Reading mutations in an antibody against an N-acetyltransferase

The starting design is an antibody Fv, with a heavy chain (HC) and a light chain (LC), modelled against an N-acetyltransferase from Betaproteobacteria. None of these binders was made or assayed, so structures and outcomes alike are computed. Residues are numbered sequentially along each chain, and those without HC or LC belong to the target.

Target: METMTAAIYATRVHLRLLVEDDLEMTLAWRNRDEVRRWFKQSDVISLESHRAWFTKHQLVDDAFMFVVEENATNAPVGQVSIYAIDREVGEAEVGRFIAAPGISGQGYMRDAISALVHFAFSDLRLQRVYLEVLADNARAIRLYESLAFRKHGEHDGLVVMELRAG

Starting design: VH: QVQLVESGGGVVQPGRSLRLSCAASGFIFDHYNMHWVRQAPGKGLEWVALIKLLEGRKYYSDSVKGRFTISRDNSKNTLYLQLKSLRPDDTAVYYCVGSIQKISKMGDVHWGQGTLVTVSS VL: DIQMTQSPSSLSASIGDRVTITCRASRHIDKRLNWYQHKPGRAPKLLIYEVSKLKAGVPSRFSGSGSGTDFTFTISSLQPEDFATYYCQQFSSRSWAFGGGTKVDIK

The HC loops cover a helical stretch, Thr55 to Leu59, and the loop that follows, Val60 to Asp62. CDR-H1 and CDR-H2 lie against the helix, while CDR-H3 hydrogen-bonds to Asp61 and Asp62. The LC faces an acidic patch that includes Asp86, Glu88 and Glu91. Each mutant is compared with the template, the best design up to that point, beginning with this one.

1. What follows from changing HC isoleucine 103 to phenylalanine? Prediction: The mutant ranks far lower and is set aside. HC Ile103, in CDR-H3, hydrogen-bonds to Asp61 through its backbone, but the mutant cannot be placed reliably on the target. Phenylalanine offers the same backbone, so the likely problem is fitting its large, rigid ring.

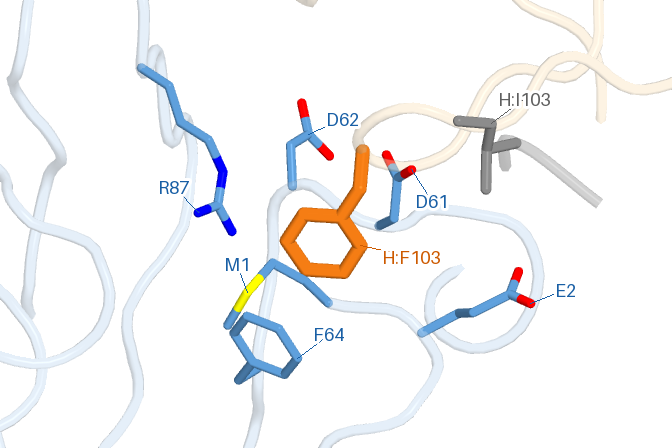
HC isoleucine 103 to phenylalanine, overlaid on the template pose near Glu2, Asp61 and Asp62, with the old side chain gray, the new one orange and target residues blue. The close-ups each come from a single predicted structure, whose polar contacts are dashed; the text counts only contacts that most of the models share.

2. How does the design fare with HC aspartate 30 to leucine, glutamate 55 to aspartate, arginine 57 to lysine and isoleucine 100 to leucine? Prediction: Predicted binding is greatly reduced, and the template stays. HC Asp30, Glu55 and Arg57 form salt bridges with Lys56, Arg96 and Glu93 respectively, while HC Ile100 only grazes Leu59. The mutant has no dependable pose. Removing one charge and shortening other charged side chains could disturb these pairings, but no single mutation can be blamed.

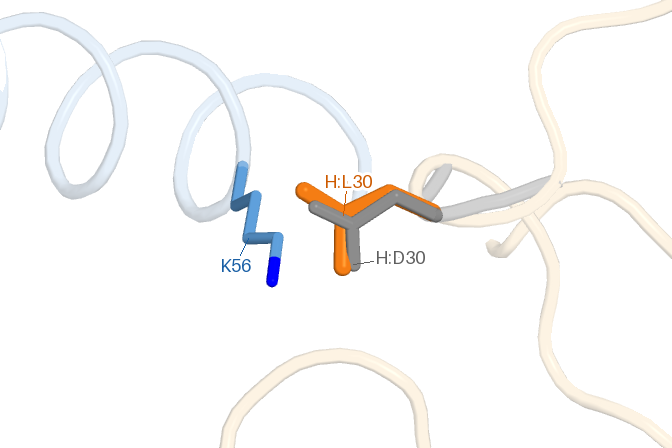
HC aspartate 30 to leucine, overlaid on the template pose beside Lys56.

3. What is the effect of HC isoleucine 28 to threonine? Prediction: This mutant ranks higher and becomes the template. Neither side chain at this CDR-H1 position keeps a consistent contact with the target, so the contacts do not explain the gain.

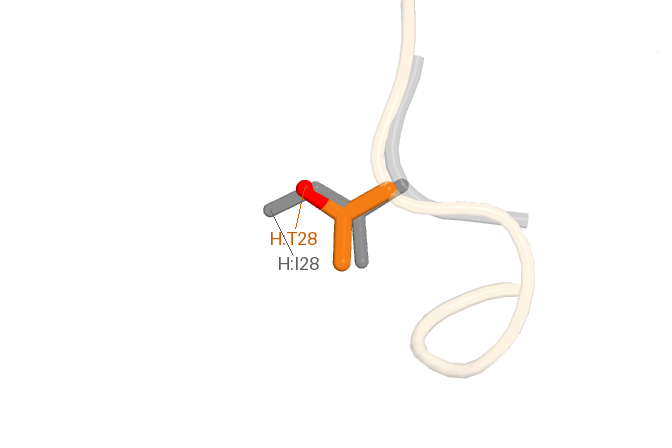
HC isoleucine 28 to threonine, with no target residue near enough to draw.

4. What happens with HC leucine 54 to phenylalanine? Prediction: The modelled interaction gets much weaker, so leucine is kept. HC Leu54, in CDR-H2, nestles against Lys56, His57 and Val60, where the helix gives way to the loop. With phenylalanine, no binding arrangement is trustworthy. The ring is also hydrophobic, which suggests that shape matters here as well as nonpolar character.

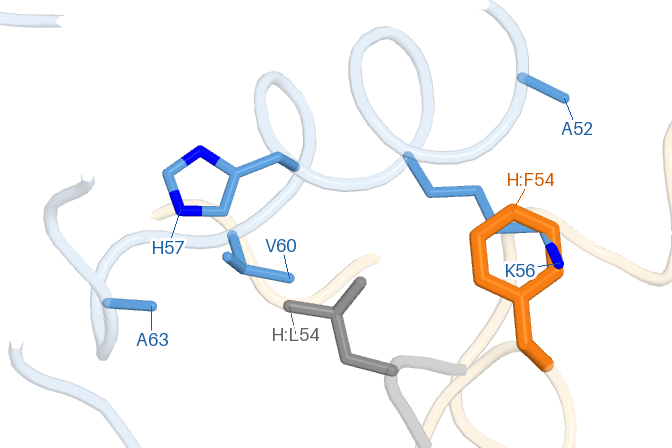
HC leucine 54 to phenylalanine, overlaid on the template pose near Lys56, His57 and Val60.

5. How does HC leucine 54 to lysine compare? Prediction: It ranks far below the template and is dropped. Leucine's fit against Lys56, His57 and Val60 gives way to an uncertain pose. Lysine would bring a positive charge close to Lys56 and nonpolar Val60, probably a poor exchange for a compact hydrocarbon.

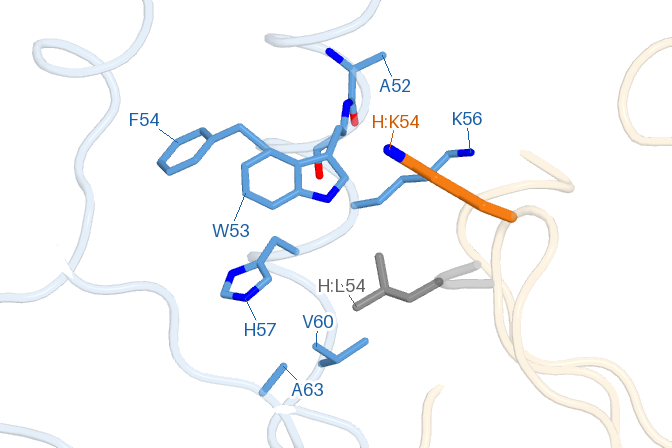
HC leucine 54 to lysine, overlaid on the template pose near Trp53, Lys56, His57 and Val60.

6. What comes of combining HC histidine 31 to asparagine, HC methionine 106 to alanine, LC phenylalanine 91 to leucine and LC serine 93 to proline? Prediction: Predicted binding is improved, and all four mutations enter the template. HC Asn31 touches Leu59 as histidine did, and HC 106 makes no lasting contact in either form. LC Leu91 loses a faint touch on Glu88. LC Pro93 stays against Asp62 but gives up serine's hydrogen bond to the Ile85 backbone.

Elsewhere, HC Ile100 settles onto Leu59 and LC Arg32 gains a salt bridge with Asp61. HC Arg57 leaves Ala84, HC Gln101 no longer presses against Asp62, and HC Lys102 loses its bond to the Gln58 backbone. Proline may stiffen CDR-L3, but the credit belongs to the set.

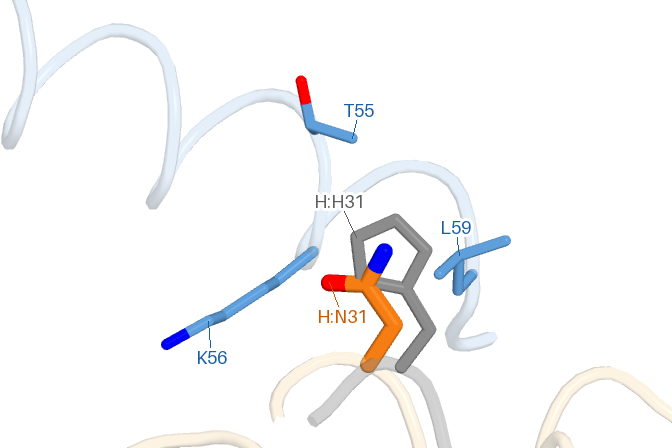
HC histidine 31 to asparagine beside Thr55, Lys56 and Leu59.

7. What does LC arginine 94 to glutamine do? Prediction: The modelled interaction gets stronger, making this the new template. Arginine in CDR-L3 forms salt bridges with Asp86 and Glu91. Glutamine gives these up, remains against Asp86 and hydrogen-bonds to the Ile85 backbone, while HC Arg57 regains Ala84. Exposed salt bridges compete with water, so a well-placed neutral amide may be worth more here.

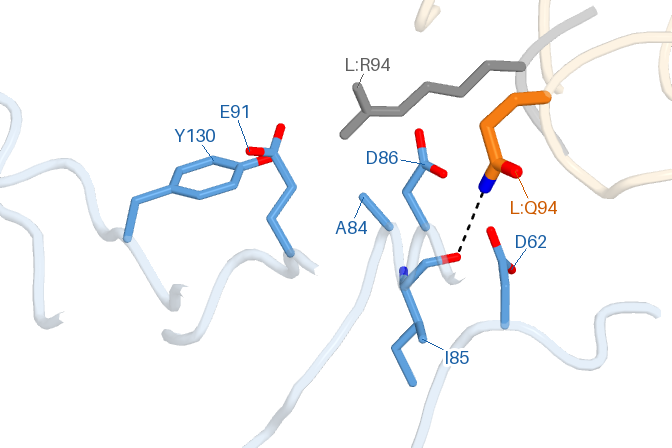
LC arginine 94 to glutamine near Ile85, Asp86 and Glu91.

8. What results from HC asparagine 31 to aspartate, HC leucine 53 to tryptophan, HC leucine 54 to isoleucine and LC proline 93 to isoleucine? Prediction: The mutant ranks far lower, and none of these is kept. In the template, HC Asn31 touches Leu59, the HC leucines share Lys56 and Val60, and LC Pro93 meets Asp62. The mutant's placement is unreliable. A bulky indole next to a differently branched side chain could spoil the fit at the helix, though the mutations are not separated.

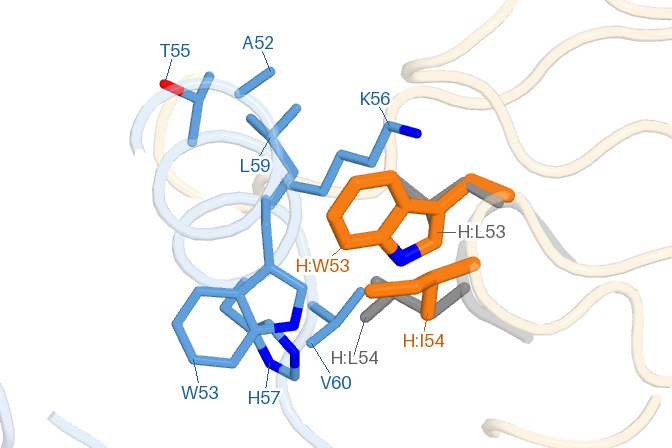
HC leucine 53 to tryptophan and leucine 54 to isoleucine, overlaid on the template pose near Lys56, His57, Leu59 and Val60.

9. Where does HC leucine 54 to glutamine rank? Prediction: It ranks lower, so leucine remains. Glutamine still lies against Lys56 but loses His57 and Val60, and neighboring HC Leu53 also loses Val60. The penalty is milder than with phenylalanine or lysine. A neutral side chain near leucine's size seems easier to accommodate, yet too polar to preserve the hydrophobic contact.

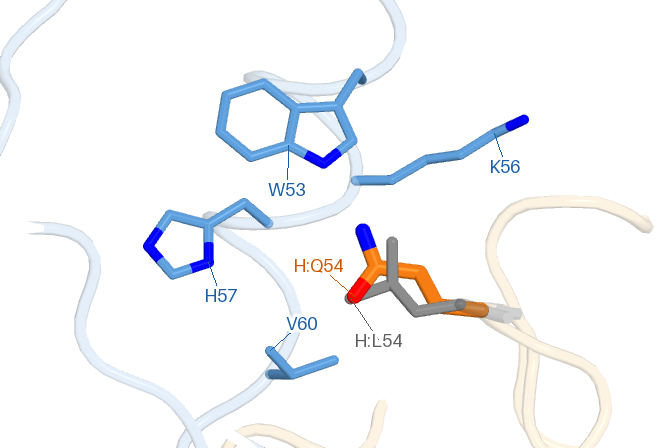
HC leucine 54 to glutamine near Trp53, Lys56, His57 and Val60.

10. What is the outcome of HC glutamine 101 to asparagine? Prediction: Predicted binding is sharply reduced, and glutamine stays. HC Gln101 rests on Val60 and hydrogen-bonds to Asp61 and Asp62, whereas asparagine keeps only the Asp61 bond. HC Lys102 also loses Val60 and its backbone pairing with Leu59. New contacts, from HC Leu54 to Trp53 and HC Ile103 to Glu2, do not compensate. The amide apparently needs glutamine's extra methylene to reach both aspartates.

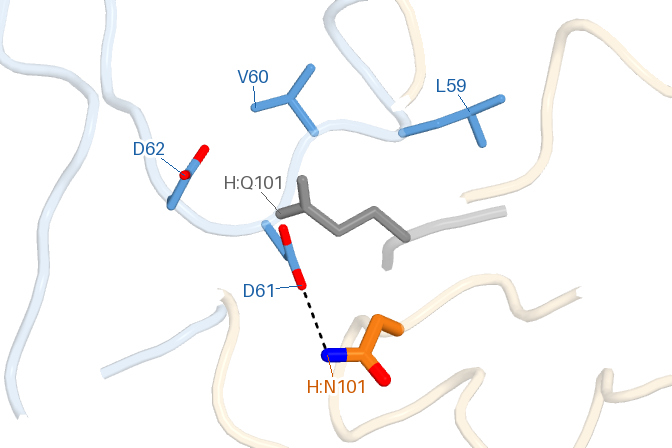
HC glutamine 101 to asparagine beside Leu59, Val60, Asp61 and Asp62.

11. What about HC lysine 52 to tyrosine, glutamate 55 to aspartate, isoleucine 100 to leucine and isoleucine 103 to leucine together? Prediction: The modelled interaction gets much weaker, and the set is discarded. HC Tyr52 replaces a salt bridge to Asp62 with a hydrogen bond and close contact. HC Leu100 loses Leu59, HC Leu103 keeps the backbone bond to Asp61, and HC 55 now sits clear of the target in either form.

HC Leu53 trades its packing against Lys56 for a backbone hydrogen bond and contact with Leu59. HC Arg57 loses Glu93, and HC Gln101 loses its Asp62 bond while gaining the Asp61 backbone. This disturbed network may explain the drop, but its cause is not isolated.

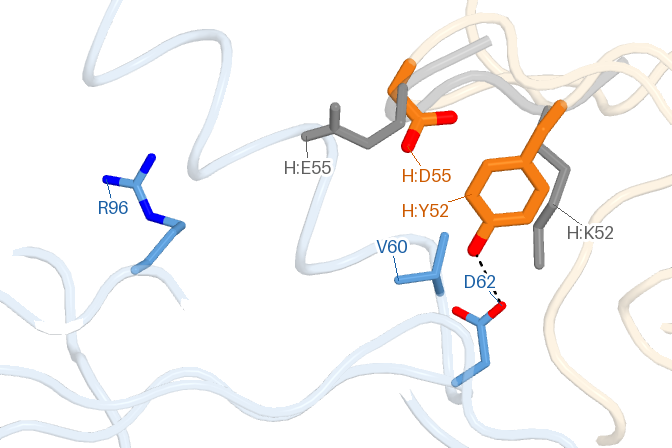
HC lysine 52 to tyrosine and glutamate 55 to aspartate, with Val60, Asp62 and Arg96.

12. How does HC isoleucine 103 to valine perform? Prediction: Predicted binding is essentially unchanged, and the template keeps isoleucine. Valine preserves the backbone bond to Asp61, and LC Ile2 adds a backbone bond to Glu88. Alongside the phenylalanine result, this suggests that HC 103 works mainly through its backbone and accommodates a modest aliphatic side chain.

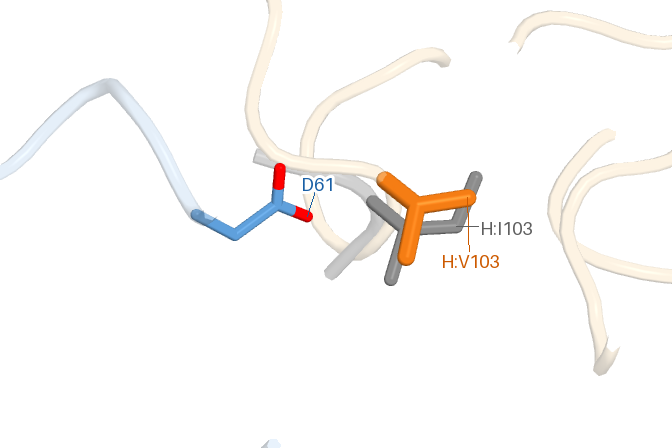
HC isoleucine 103 to valine beside Asp61.

13. What follows from HC asparagine 31 to phenylalanine, LC leucine 33 to phenylalanine, LC proline 93 to serine and LC glutamine 94 to arginine? Prediction: This mutant ranks far lower and is not carried forward. HC Phe31 spreads from Leu59 onto Thr55 and Lys56, while LC 33 remains out of contact. LC Ser93 leaves Asp62 and takes over the Ile85 backbone bond, and LC Arg94 restores the Asp86 and Glu91 salt bridges.

However, the binder shifts, HC Gln101 loses its Asp61 bond and HC Lys102 loses Val60. The added contacts seem not to repay a disturbed CDR-H3, whichever mutations are responsible.

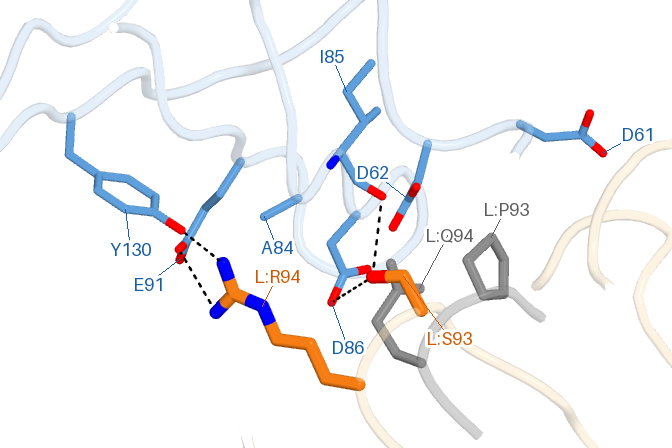
LC glutamine 94 to arginine and proline 93 to serine near Asp62, Ile85, Asp86 and Glu91.

14. What happens with HC glutamate 55 to glutamine, HC arginine 57 to leucine, LC arginine 27 to glycine and LC serine 92 to asparagine? Prediction: Predicted binding is greatly reduced, so the template stands. None of the new residues holds a contact with the target. HC 55 had none to lose, but HC Arg57's Ala84 contact and Glu93 salt bridge disappear, as do LC Ser92's hydrogen bond and LC Arg27's glancing contact with Glu88. The pose moves, parting HC Lys102 from Asp61 and LC Ile2 from Glu88. Losing anchors on both chains is a plausible cause.

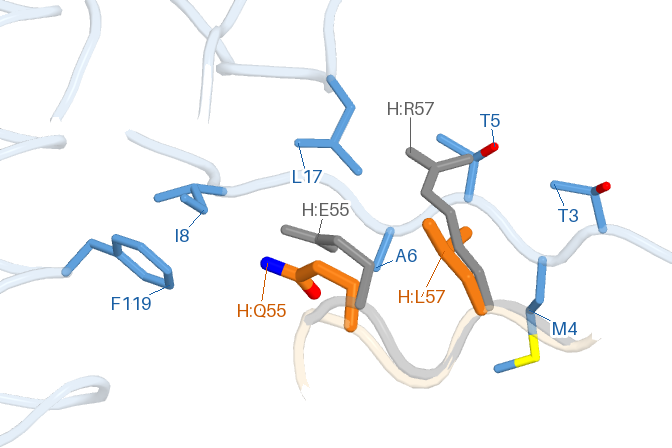
HC arginine 57 to leucine and glutamate 55 to glutamine, with the template overlaid on the mutant's pose near Thr3, Met4, Thr5 and Ala6.

15. What is the effect of HC lysine 52 to serine? Prediction: The mutant ranks about level with the template, which keeps lysine. Serine loses the Asp62 salt bridge and finds no replacement. HC Gln101 switches its Asp61 bond to that residue's backbone, and LC Arg32 moves snugly against Asp61. The salt bridge therefore appears dispensable.

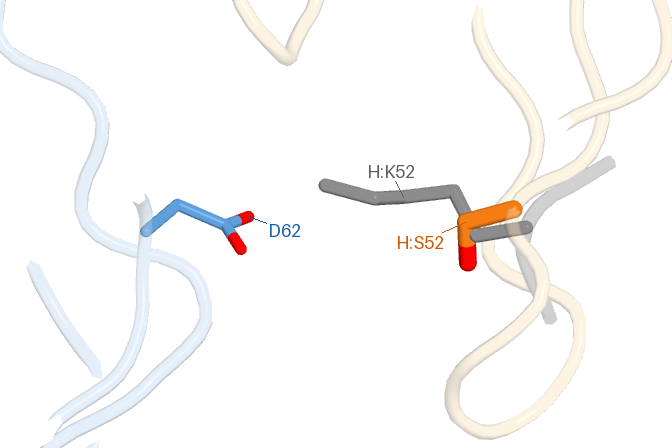
HC lysine 52 to serine beside Asp62.

The best design is the template from mutant 7, which ranks far above the start and has a confidently modelled interface. It carries HC Thr28, Asn31 and Ala106, with LC Leu91, Pro93 and Gln94.

Final design: VH: QVQLVESGGGVVQPGRSLRLSCAASGFTFDNYNMHWVRQAPGKGLEWVALIKLLEGRKYYSDSVKGRFTISRDNSKNTLYLQLKSLRPDDTAVYYCVGSIQKISKAGDVHWGQGTLVTVSS VL: DIQMTQSPSSLSASIGDRVTITCRASRHIDKRLNWYQHKPGRAPKLLIYEVSKLKAGVPSRFSGSGSGTDFTFTISSLQPEDFATYYCQQLSPQSWAFGGGTKVDIK

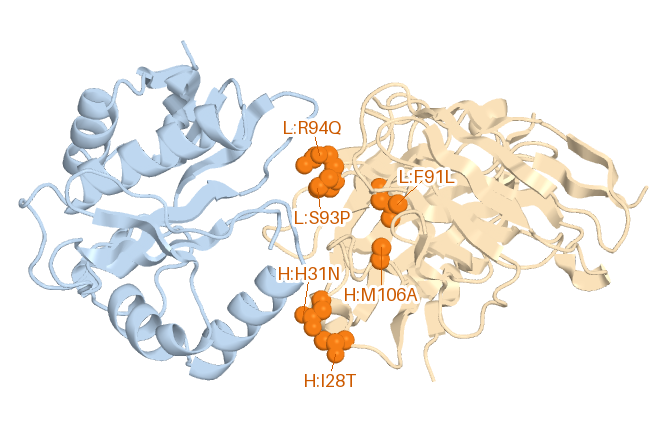
The final complex, with the target pale blue, the binder pale orange and side chains that differ from the start as orange spheres.

The predictions favor a binder that fits closely around Lys56 to Asp62. HC Leu53 and Leu54 supply hydrophobic cover for Val60, and at HC 54 leucine outranks aromatic, charged and polar replacements. HC Gln101 needs its full length to reach Asp61 and Asp62, supported by the backbones of HC Lys102 and of isoleucine or valine at HC 103. At LC 94, next to LC Pro93, a neutral amide bonding to the Ile85 backbone is preferred over arginine.

HC Arg57 against Glu93 and LC Ser92 against Glu88 look worth keeping, although they were changed only in combinations. HC 52 can do without its charge. The models argue against phenylalanine at HC 54 or 103, shortening HC 101, and adding contacts at the edges when CDR-H3 loses its hold on Val60 to Asp62.